User: The target is a hemerythrin-like domain-containing protein: MAEFFWTDDLCTGSPLIDEDHRRLIAYVNALFEAMETAGPSDAMREAMSDLVQYTREHFGREEAEMERVRYVASLAHKSEHTNLMRQIVALKEMLESGGKINVPAVEAFLSEWLREHIVRSDSKLAAALERGARAV

The starting nanobody, numbered sequentially along its chain, is: QVQLVESGGGLVQAGGSLRLSCAASGFTSGRSWEAWYRQAPGKEREWVAAILLLIDEIKYADSVKGRFTISRDNAKNTVYLQMNSLKPEDTAVYYCYVGSLREYWGQGTQVTVSA

The predicted pose of the binder on its target:
């Protein structure tokens, strides 16, 4: 059974961002389980819809924080959110098309999708949020 | 670092055939879908055919069903579009597309079908 594990190297140091990432990982793992145990099913479609909705909410919270601290790389970061959101919505549409699901390939894609966001995109934002919090 | 190189375009008479190739290089992560798009003069770019790698599915636009076949060679990291029974309305620049964590487009190859 595939599972994306929280590891210490994913920790950004921002409590807001780290909590959201733990929940995002939980949603991804729920989708992994639904695909592996139920295949194309209402349970899988619900898990996929939940992941898309939570991702939208998470990106919204990050964008609000970027506004609050006037994050220098805000435009580039929002562009990354747009691209990642497009990809997860496209995945949802594919899984809902009723075709055969290549479960190992979807699991690999989502794992890379999570790492791209968590490791590559948010570490710099998290550092900026923590500097703002300490600067009164 | 990611490169998509199309080839195989040209001039062909109506009813003829062409095979387009798209050689992909520089990918470090898996691809989610591979597709061909086309754009005729004065028209918007339109989707033609796709391989949806995450669900093992191939789809075609209605205008090309039964005439075009998309395929791939994993060893060569190459996507093909076999175009049969070509019509003048198939005249366009054809673009290779690969979706992964990011979107990648080729430069395009011209296909011209004479009456």
């Amino acid at each position: 059974m595939a599972e994306f594990f929280w590891t210490d190297d994913l920790c950004t140091g921002s409590p807001l961002i780290d909590e959201d990432h733990r929940r995002l990982i939980a949603y991804v793992n729920a989708l992994f389980e639904a695909m592996e145990t139920a295949g194309p099913s209402d349970a899988m479609r619900e898990a996929m819809s939940d992941l898309v909705q939570y991702t939208r909410e998470h990106f919204g919270r990050e964008e609000a924080e970027m506004e609050r601290v006037r994050y220098v790389a805000s435009l580039a970061h929002k562009s990354e959110h747009t691209n990642l959101m497009r990809q997860i919505v496209a995945l949802k549409e594919m899984l809902e098309s009723g075709g055969k699901i290549n479960v190992p390939a979807v699991e690999a894609f989502l794992s890379e999708w999570l790492r791209e966001h968590i490791v590559r995109s948010d570490s710099k934002l998290a550092a900026a949020l923590e500097r703002g919090a300490r600067a009164v | 670092q990611v490169q998509l190189v199309e080839s195989g375009g040209g001039l062909v008479q109506a009813g003829g055939s062409l095979r387009l190739s798209c050689a992909a290089s520089g990918f470090t992560s898996g691809r989610s879908w591979e597709a061909w798009y086309r754009q005729a003069p004065g028209k918007e770019r339109e989707w033609v055919a796709a391989i949806l790698l995450l669900i093992d599915e191939i789809k075609y636009a209605d205008s090309v069903k039964g005439r075009f076949t998309i395929s791939r060679d994993n060893a060569k990291n190459t996507v093909y579009l076999q175009m049969n029974s070509l019509k003048p309305e198939d005249t366009a620049v054809y673009y290779c597309y690969v979706g992964s964590l990011r979107e990648y487009w080729g430069q395009g190859t011209q296909v011209t079908v004479s009456a």

Reply: All structures and binding effects here are computed predictions, not measurements.

User: Are the binder swaps tryptophan 33 to glutamine and serine 100 to lysine likely to reinforce the interaction?

Reply: Yes, it is likely reinforced, and this mutant becomes the template. The starting nanobody has no reliable docking position. Now its Lys100, in CDR3, forms salt bridges with target Glu112 and Glu116, while Gln33 in CDR1 makes no lasting contact. The charge pairing may help, but so may shedding the bulky tryptophan.

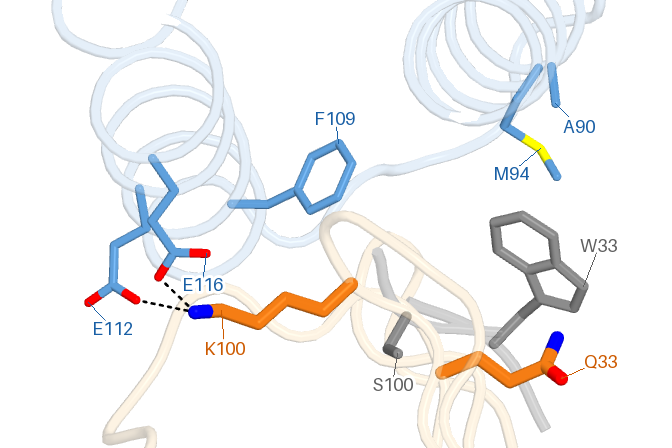
Serine 100 to lysine and tryptophan 33 to glutamine, old side chains gray and new orange, with target Phe109, Glu112 and Glu116 in blue. Only one of the repeated predictions is pictured each time, with dashes for its possible hydrogen bonds; the text counts only contacts that most of the models share.

User: What do arginine 31 to leucine, leucine 54 to arginine and lysine 100 to serine do to affinity?

Reply: They sharply reduce predicted affinity, leaving no dependable placement. In the template, Arg31 grazes target Phe109, while Leu54 in CDR2 nestles against target Leu91, Ala105, Val106 and Phe109. Putting a charge in that greasy patch and removing Lys100's salt bridges could both hurt.

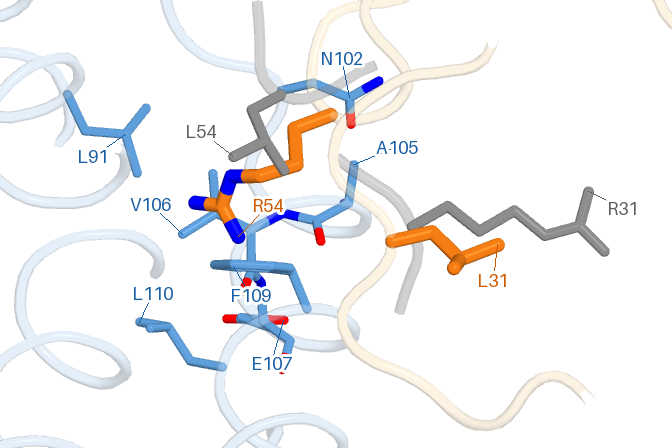
Leucine 54 to arginine and arginine 31 to leucine, overlaid on the template's pose near target Leu91, Val106 and Phe109.

User: Is binding worse or better with arginine 31 to tyrosine and leucine 54 to isoleucine?

Reply: Far worse, by prediction, and the docking becomes uncertain. Isoleucine is still hydrophobic but branches nearer the backbone, so it may fit Leu54's patch poorly. The tyrosine could equally be responsible.

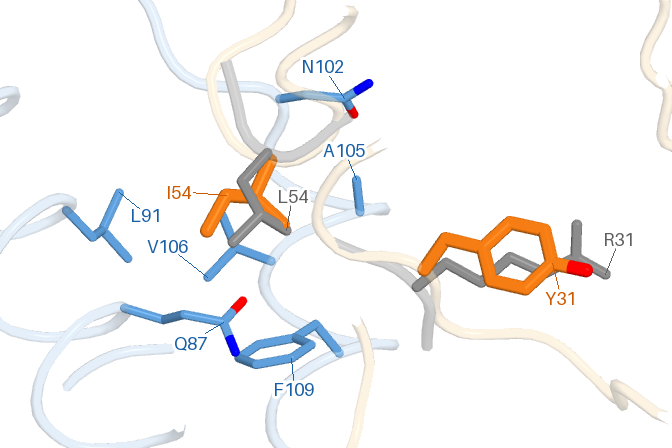
Leucine 54 to isoleucine and arginine 31 to tyrosine, with target Leu91, Val106 and Phe109.

User: Say whether leucine 101 to tyrosine raises binding.

Reply: It does in the model, making this the template. In CDR3, Leu101 lies against target Glu80 and Trp113, whereas Tyr101 meets Trp113 and Glu116. Aromatic packing may outweigh the hydrogen bond lost between binder Ser29 and target Glu112.

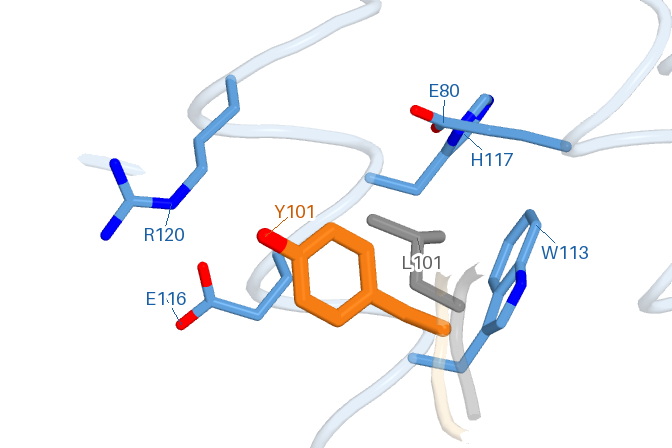
Leucine 101 to tyrosine, with target Glu80, Trp113 and Glu116.

User: True or false: combining leucine 54 to tryptophan, isoleucine 55 to glycine and lysine 100 to leucine strengthens binding.

Reply: False; predicted binding gets much weaker, with no trustworthy pose. Tryptophan may overfill Leu54's site, glycine cannot replace Ile55's packing against target Met94, and leucine cannot keep the salt bridge to target Glu112. Their separate costs are unknown.

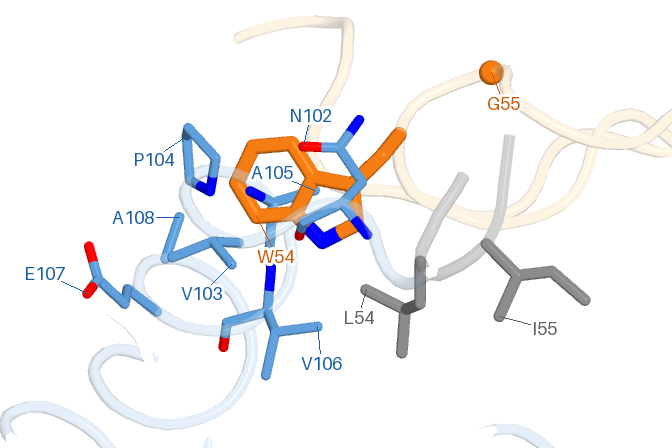
Leucine 54 to tryptophan and isoleucine 55 to glycine, overlaid on the template's pose near target Asn102, Ala105 and Val106.

User: Is tyrosine 101 to histidine a gain-of-affinity swap?

Reply: No, predicted affinity is about unchanged, so the template keeps tyrosine. Both rings rest against target Trp113 and Glu116, which suggests that the smaller one does much the same job.

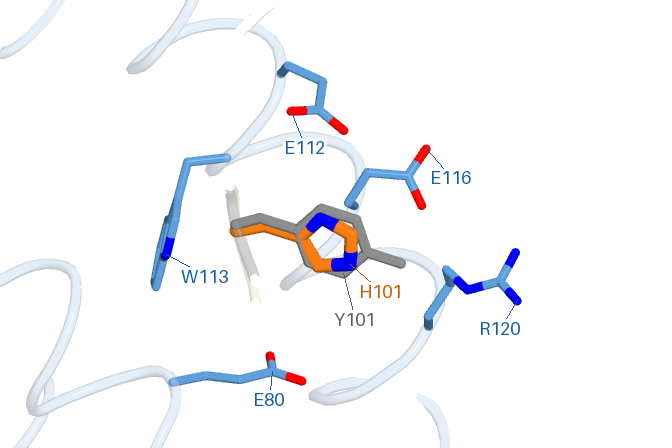
Tyrosine 101 to histidine, with target Trp113 and Glu116.

User: Is serine 32 to alanine likely to reinforce the interaction?

Reply: No, it is likely left as is, and the template stands. Ser32 in CDR1 touches target Phe109. Alanine keeps that contact and adds target Gln87, so the hydroxyl seems dispensable.

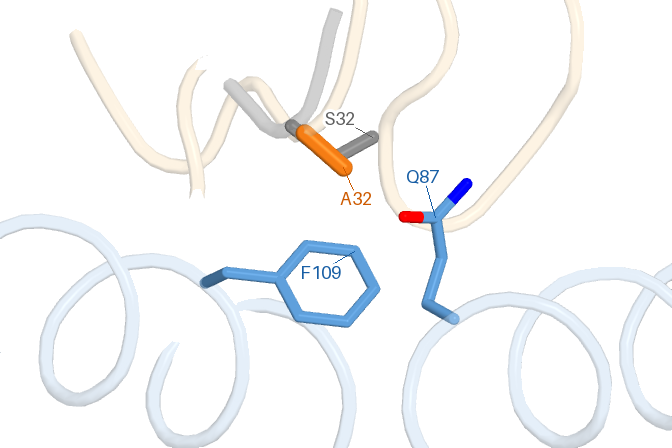
Serine 32 to alanine, with target Gln87 and Phe109.

User: What does tyrosine 101 to phenylalanine do to affinity?

Reply: It greatly reduces computed affinity. Phenylalanine lacks only the hydroxyl, still meets target Trp113 and Glu116, and adds hydrogen bonding from its backbone to target Asn83 and Gln87. The contacts do not explain the drop.

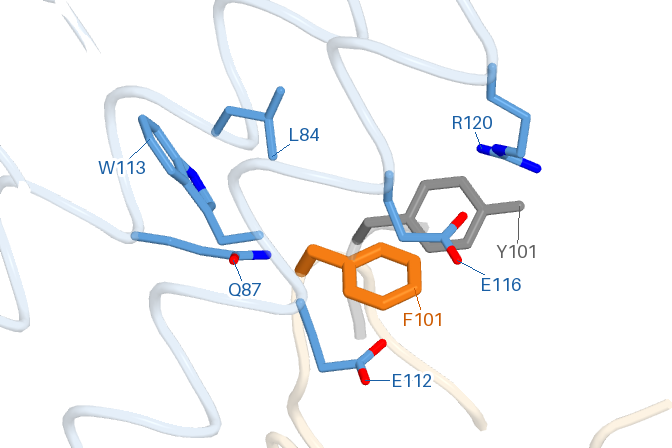
Tyrosine 101 to phenylalanine, with target Gln87, Trp113 and Glu116.

User: Is binding worse or better with serine 29 to alanine, glycine 30 to arginine and serine 32 to arginine?

Reply: Much worse in the model, which cannot place this mutant with confidence. In the template's CDR1, Ser29 brushes target Glu112, Gly30 skims Ala108, Phe109 and Glu112, and Ser32 sits against Phe109. Long arginines may crowd a stretch where small residues approach the target helix.

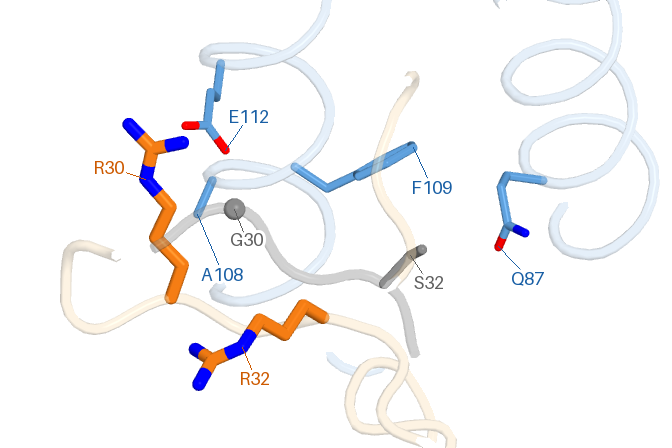
Glycine 30 to arginine and serine 32 to arginine, overlaid on the template's pose near target Ala108, Phe109 and Glu112.

User: Say whether serine 29 to glutamate, glycine 99 to leucine and tyrosine 101 to valine together raise binding.

Reply: They are predicted to, and all enter the template. Gly99 in CDR3 has no stable contact, but Leu99 reaches target Asn83. Val101 retains target Trp113 and Glu116 and adds Glu80, while Glu29, like serine, only grazes target Glu112. Broader CDR3 packing is a plausible cause, though no swap is isolated.

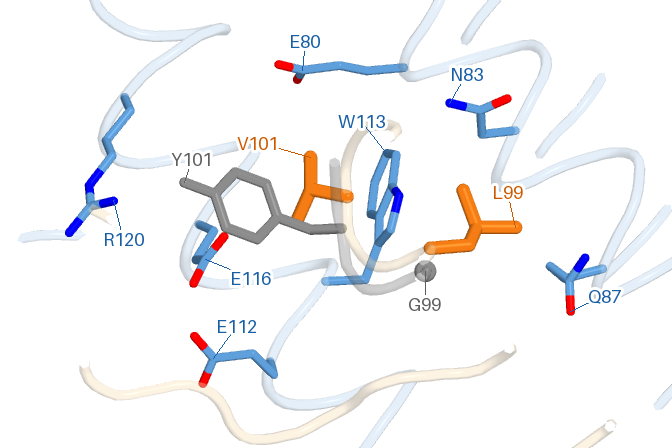
Tyrosine 101 to valine and glycine 99 to leucine, with target Glu80, Asn83, Trp113 and Glu116.

User: True or false: aspartate 56 to leucine strengthens binding.

Reply: False; modelled binding is essentially unchanged, and the template stays. Asp56 in CDR2 both touches and hydrogen-bonds to target Asn102. Leucine keeps only the packing, so that bond may bring little net benefit.

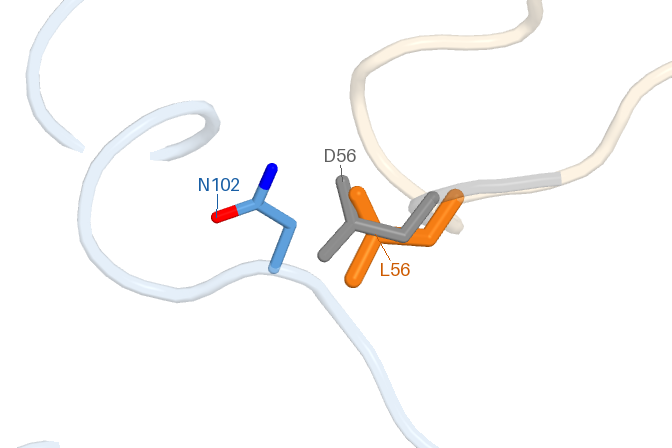
Aspartate 56 to leucine, with target Asn102.

User: Is serine 32 to histidine a gain-of-affinity swap?

Reply: No, expected affinity falls steeply. In this template Ser32 hydrogen-bonds to target Gln87 and fits against Gln87 and Phe109. Histidine holds neither partner, perhaps because its ring is too large for a space that accepts serine or alanine.

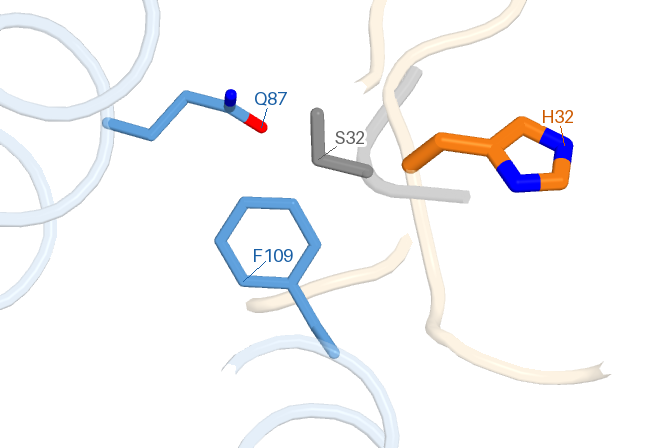
Serine 32 to histidine, with target Gln87 and Phe109.

User: Are leucine 52 to asparagine and aspartate 56 to leucine likely to reinforce the interaction?

Reply: No, it likely stays about the same, so the template does too. Unlike Leu52, Asn52 in CDR2 engages the target, hydrogen-bonding to Gln87, and binder Ile55 gains contact with target Leu91. Leu56 again gives up the hydrogen bond to target Asn102. New contacts need not improve the prediction.

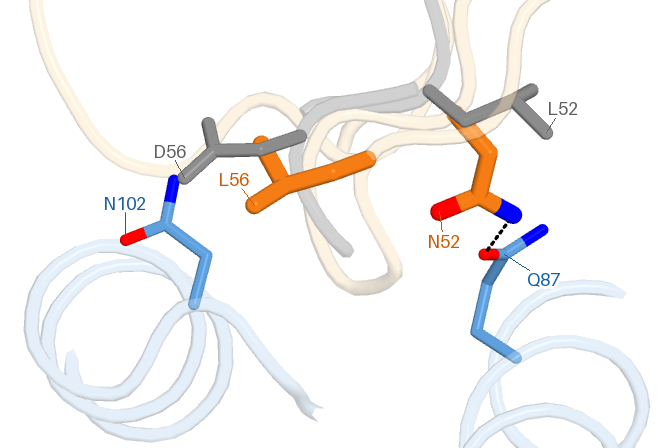
Aspartate 56 to leucine and leucine 52 to asparagine, with target Gln87 and Asn102.

User: What do glutamate 29 to arginine, leucine 54 to phenylalanine and leucine 99 to proline do to affinity?

Reply: They cut predicted affinity severely, and no convincing pose remains. Phenylalanine may be too bulky for Leu54's site, and proline may distort CDR3 where Leu99 meets target Asn83. Arginine also reverses a charge near target Glu112. Any of these could contribute.

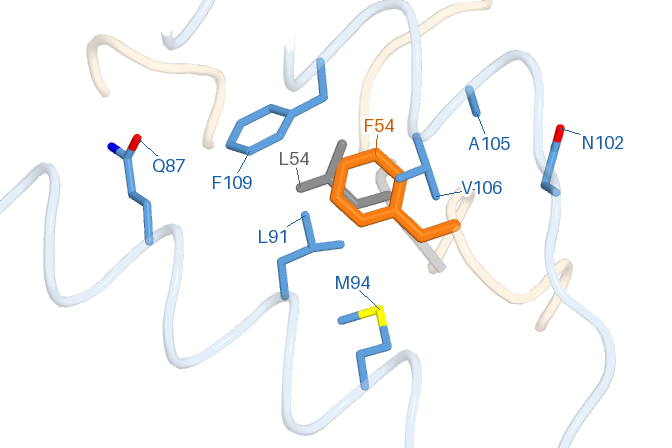
Leucine 54 to phenylalanine, with target Leu91, Ala105, Val106 and Phe109.

User: Is binding worse or better with glycine 30 to asparagine and leucine 99 to phenylalanine?

Reply: It is predicted to be far worse. Asn30 turns light touches into packing against target Ala108 and Glu112, with a hydrogen bond to the latter. Phe99 extends beyond target Asn83 to Gln87 and Phe109. Elsewhere, binder Lys100 gains packing with Glu112, while Ser32 loses its packing with Gln87. Crowding is possible, but these mostly richer contacts do not account for the result.

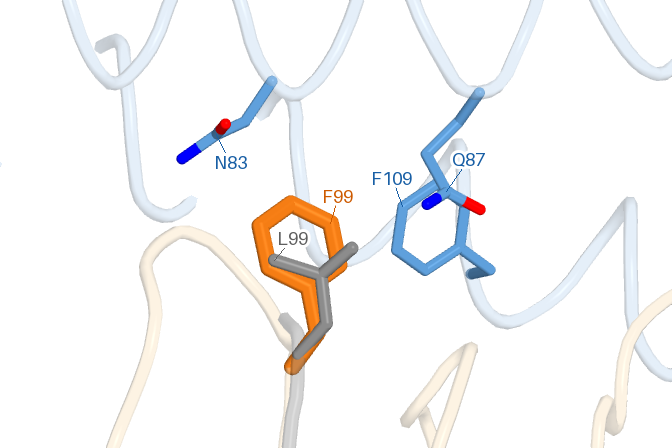
Leucine 99 to phenylalanine, with target Asn83, Gln87 and Phe109.

User: Say whether glutamate 29 to tyrosine raises binding.

Reply: It doesn't; computed binding is much lower. Tyrosine loses the faint contact with target Glu112, and binder Ser32 stops packing against target Gln87. Meanwhile binder Arg31 gains a salt bridge to Glu112, Leu53 meets target Ala105, and Lys100's backbone hydrogen-bonds to target Trp113. The interface seems to shift, but why that costs so much is unclear.

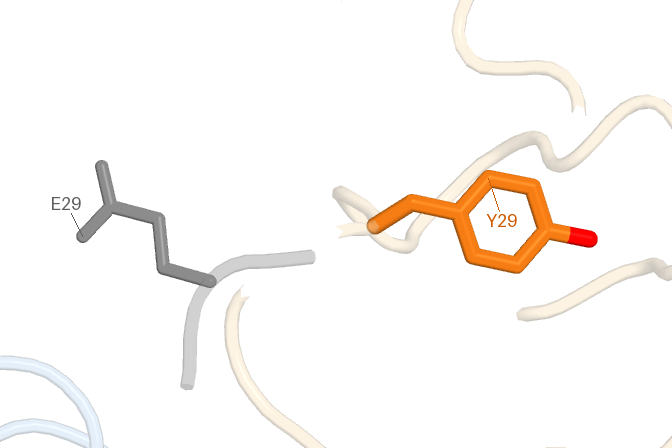
Glutamate 29 to tyrosine, with the template overlaid on the mutant's pose and no target residue near enough to draw.

User: True or false: combining serine 32 to alanine, glutamine 33 to glutamate and aspartate 56 to leucine strengthens binding.

Reply: True, predicted binding improves, and this becomes the template. Where Gln33 has no steady partner, Glu33 forms a salt bridge with target Arg86 and a hydrogen bond to Gln87. Ala32 and Leu56 keep their packing but lose their hydrogen bonds, while binder Ile55 gains target Leu91 and Glu57 gains Met94. The alanine and leucine swaps are each about neutral alone, which points toward Glu33, although a joint effect remains possible.

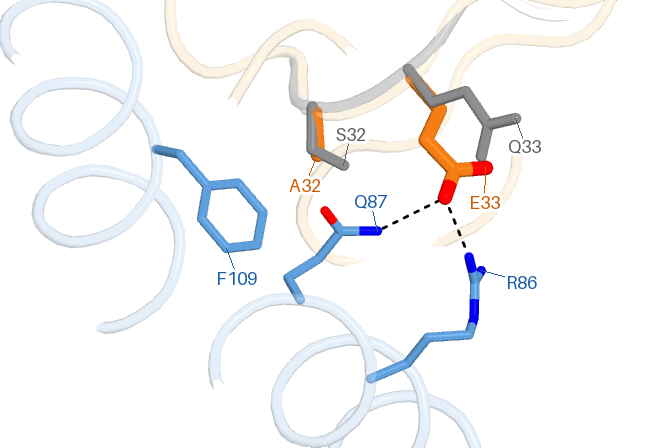
Serine 32 to alanine and glutamine 33 to glutamate, with target Arg86, Gln87 and Phe109.

User: Which design is best overall?

Reply: That last mutant, which has a confidently modelled interface and is predicted to bind far better than the start: QVQLVESGGGLVQAGGSLRLSCAASGFTEGRAEEAWYRQAPGKEREWVAAILLLILEIKYADSVKGRFTISRDNAKNTVYLQMNSLKPEDTAVYYCYVLKVREYWGQGTQVTVSA

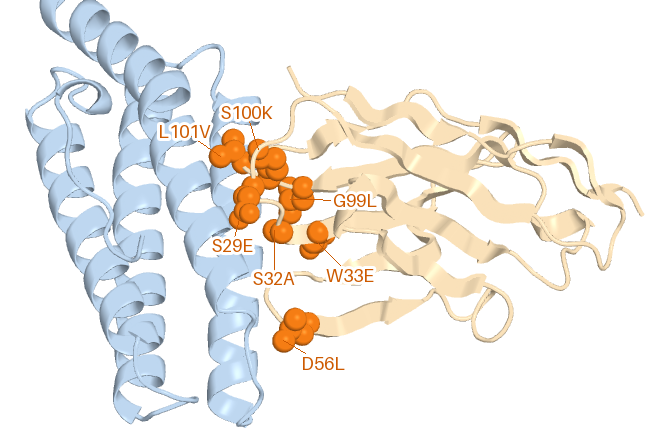
The final complex, target pale blue and binder pale orange, with side chains that differ from the start as orange spheres.

User: What does this target want from a binder?

Reply: The predictions favor a hydrophobic CDR2 anchor. Binder Leu54 covers target Leu91, Ala105, Val106 and Phe109, Ile55 lies against Leu91 and Met94, and the backbones of Leu53 and Leu54 hydrogen-bond to target Asn102.

In CDR1 they favor small serine or alanine at 32, against target Gln87 and Phe109, and glutamate at 33, facing target Arg86. In CDR3 they favor aliphatic Leu99 against target Asn83, compact Val101 against Trp113, and positive Arg102 pairing with target Glu80 and Glu116, despite the target's nearby Arg120. Lys100 is retained, though its early salt bridges are not among the final contacts.

They disfavor histidine at binder position 32, tyrosine at 29 and phenylalanine at 101, each costly alone. Every mutant replacing Leu54, Gly30 or Lys100 also fares far worse, though always alongside other swaps, so keeping those residues is the cautious choice.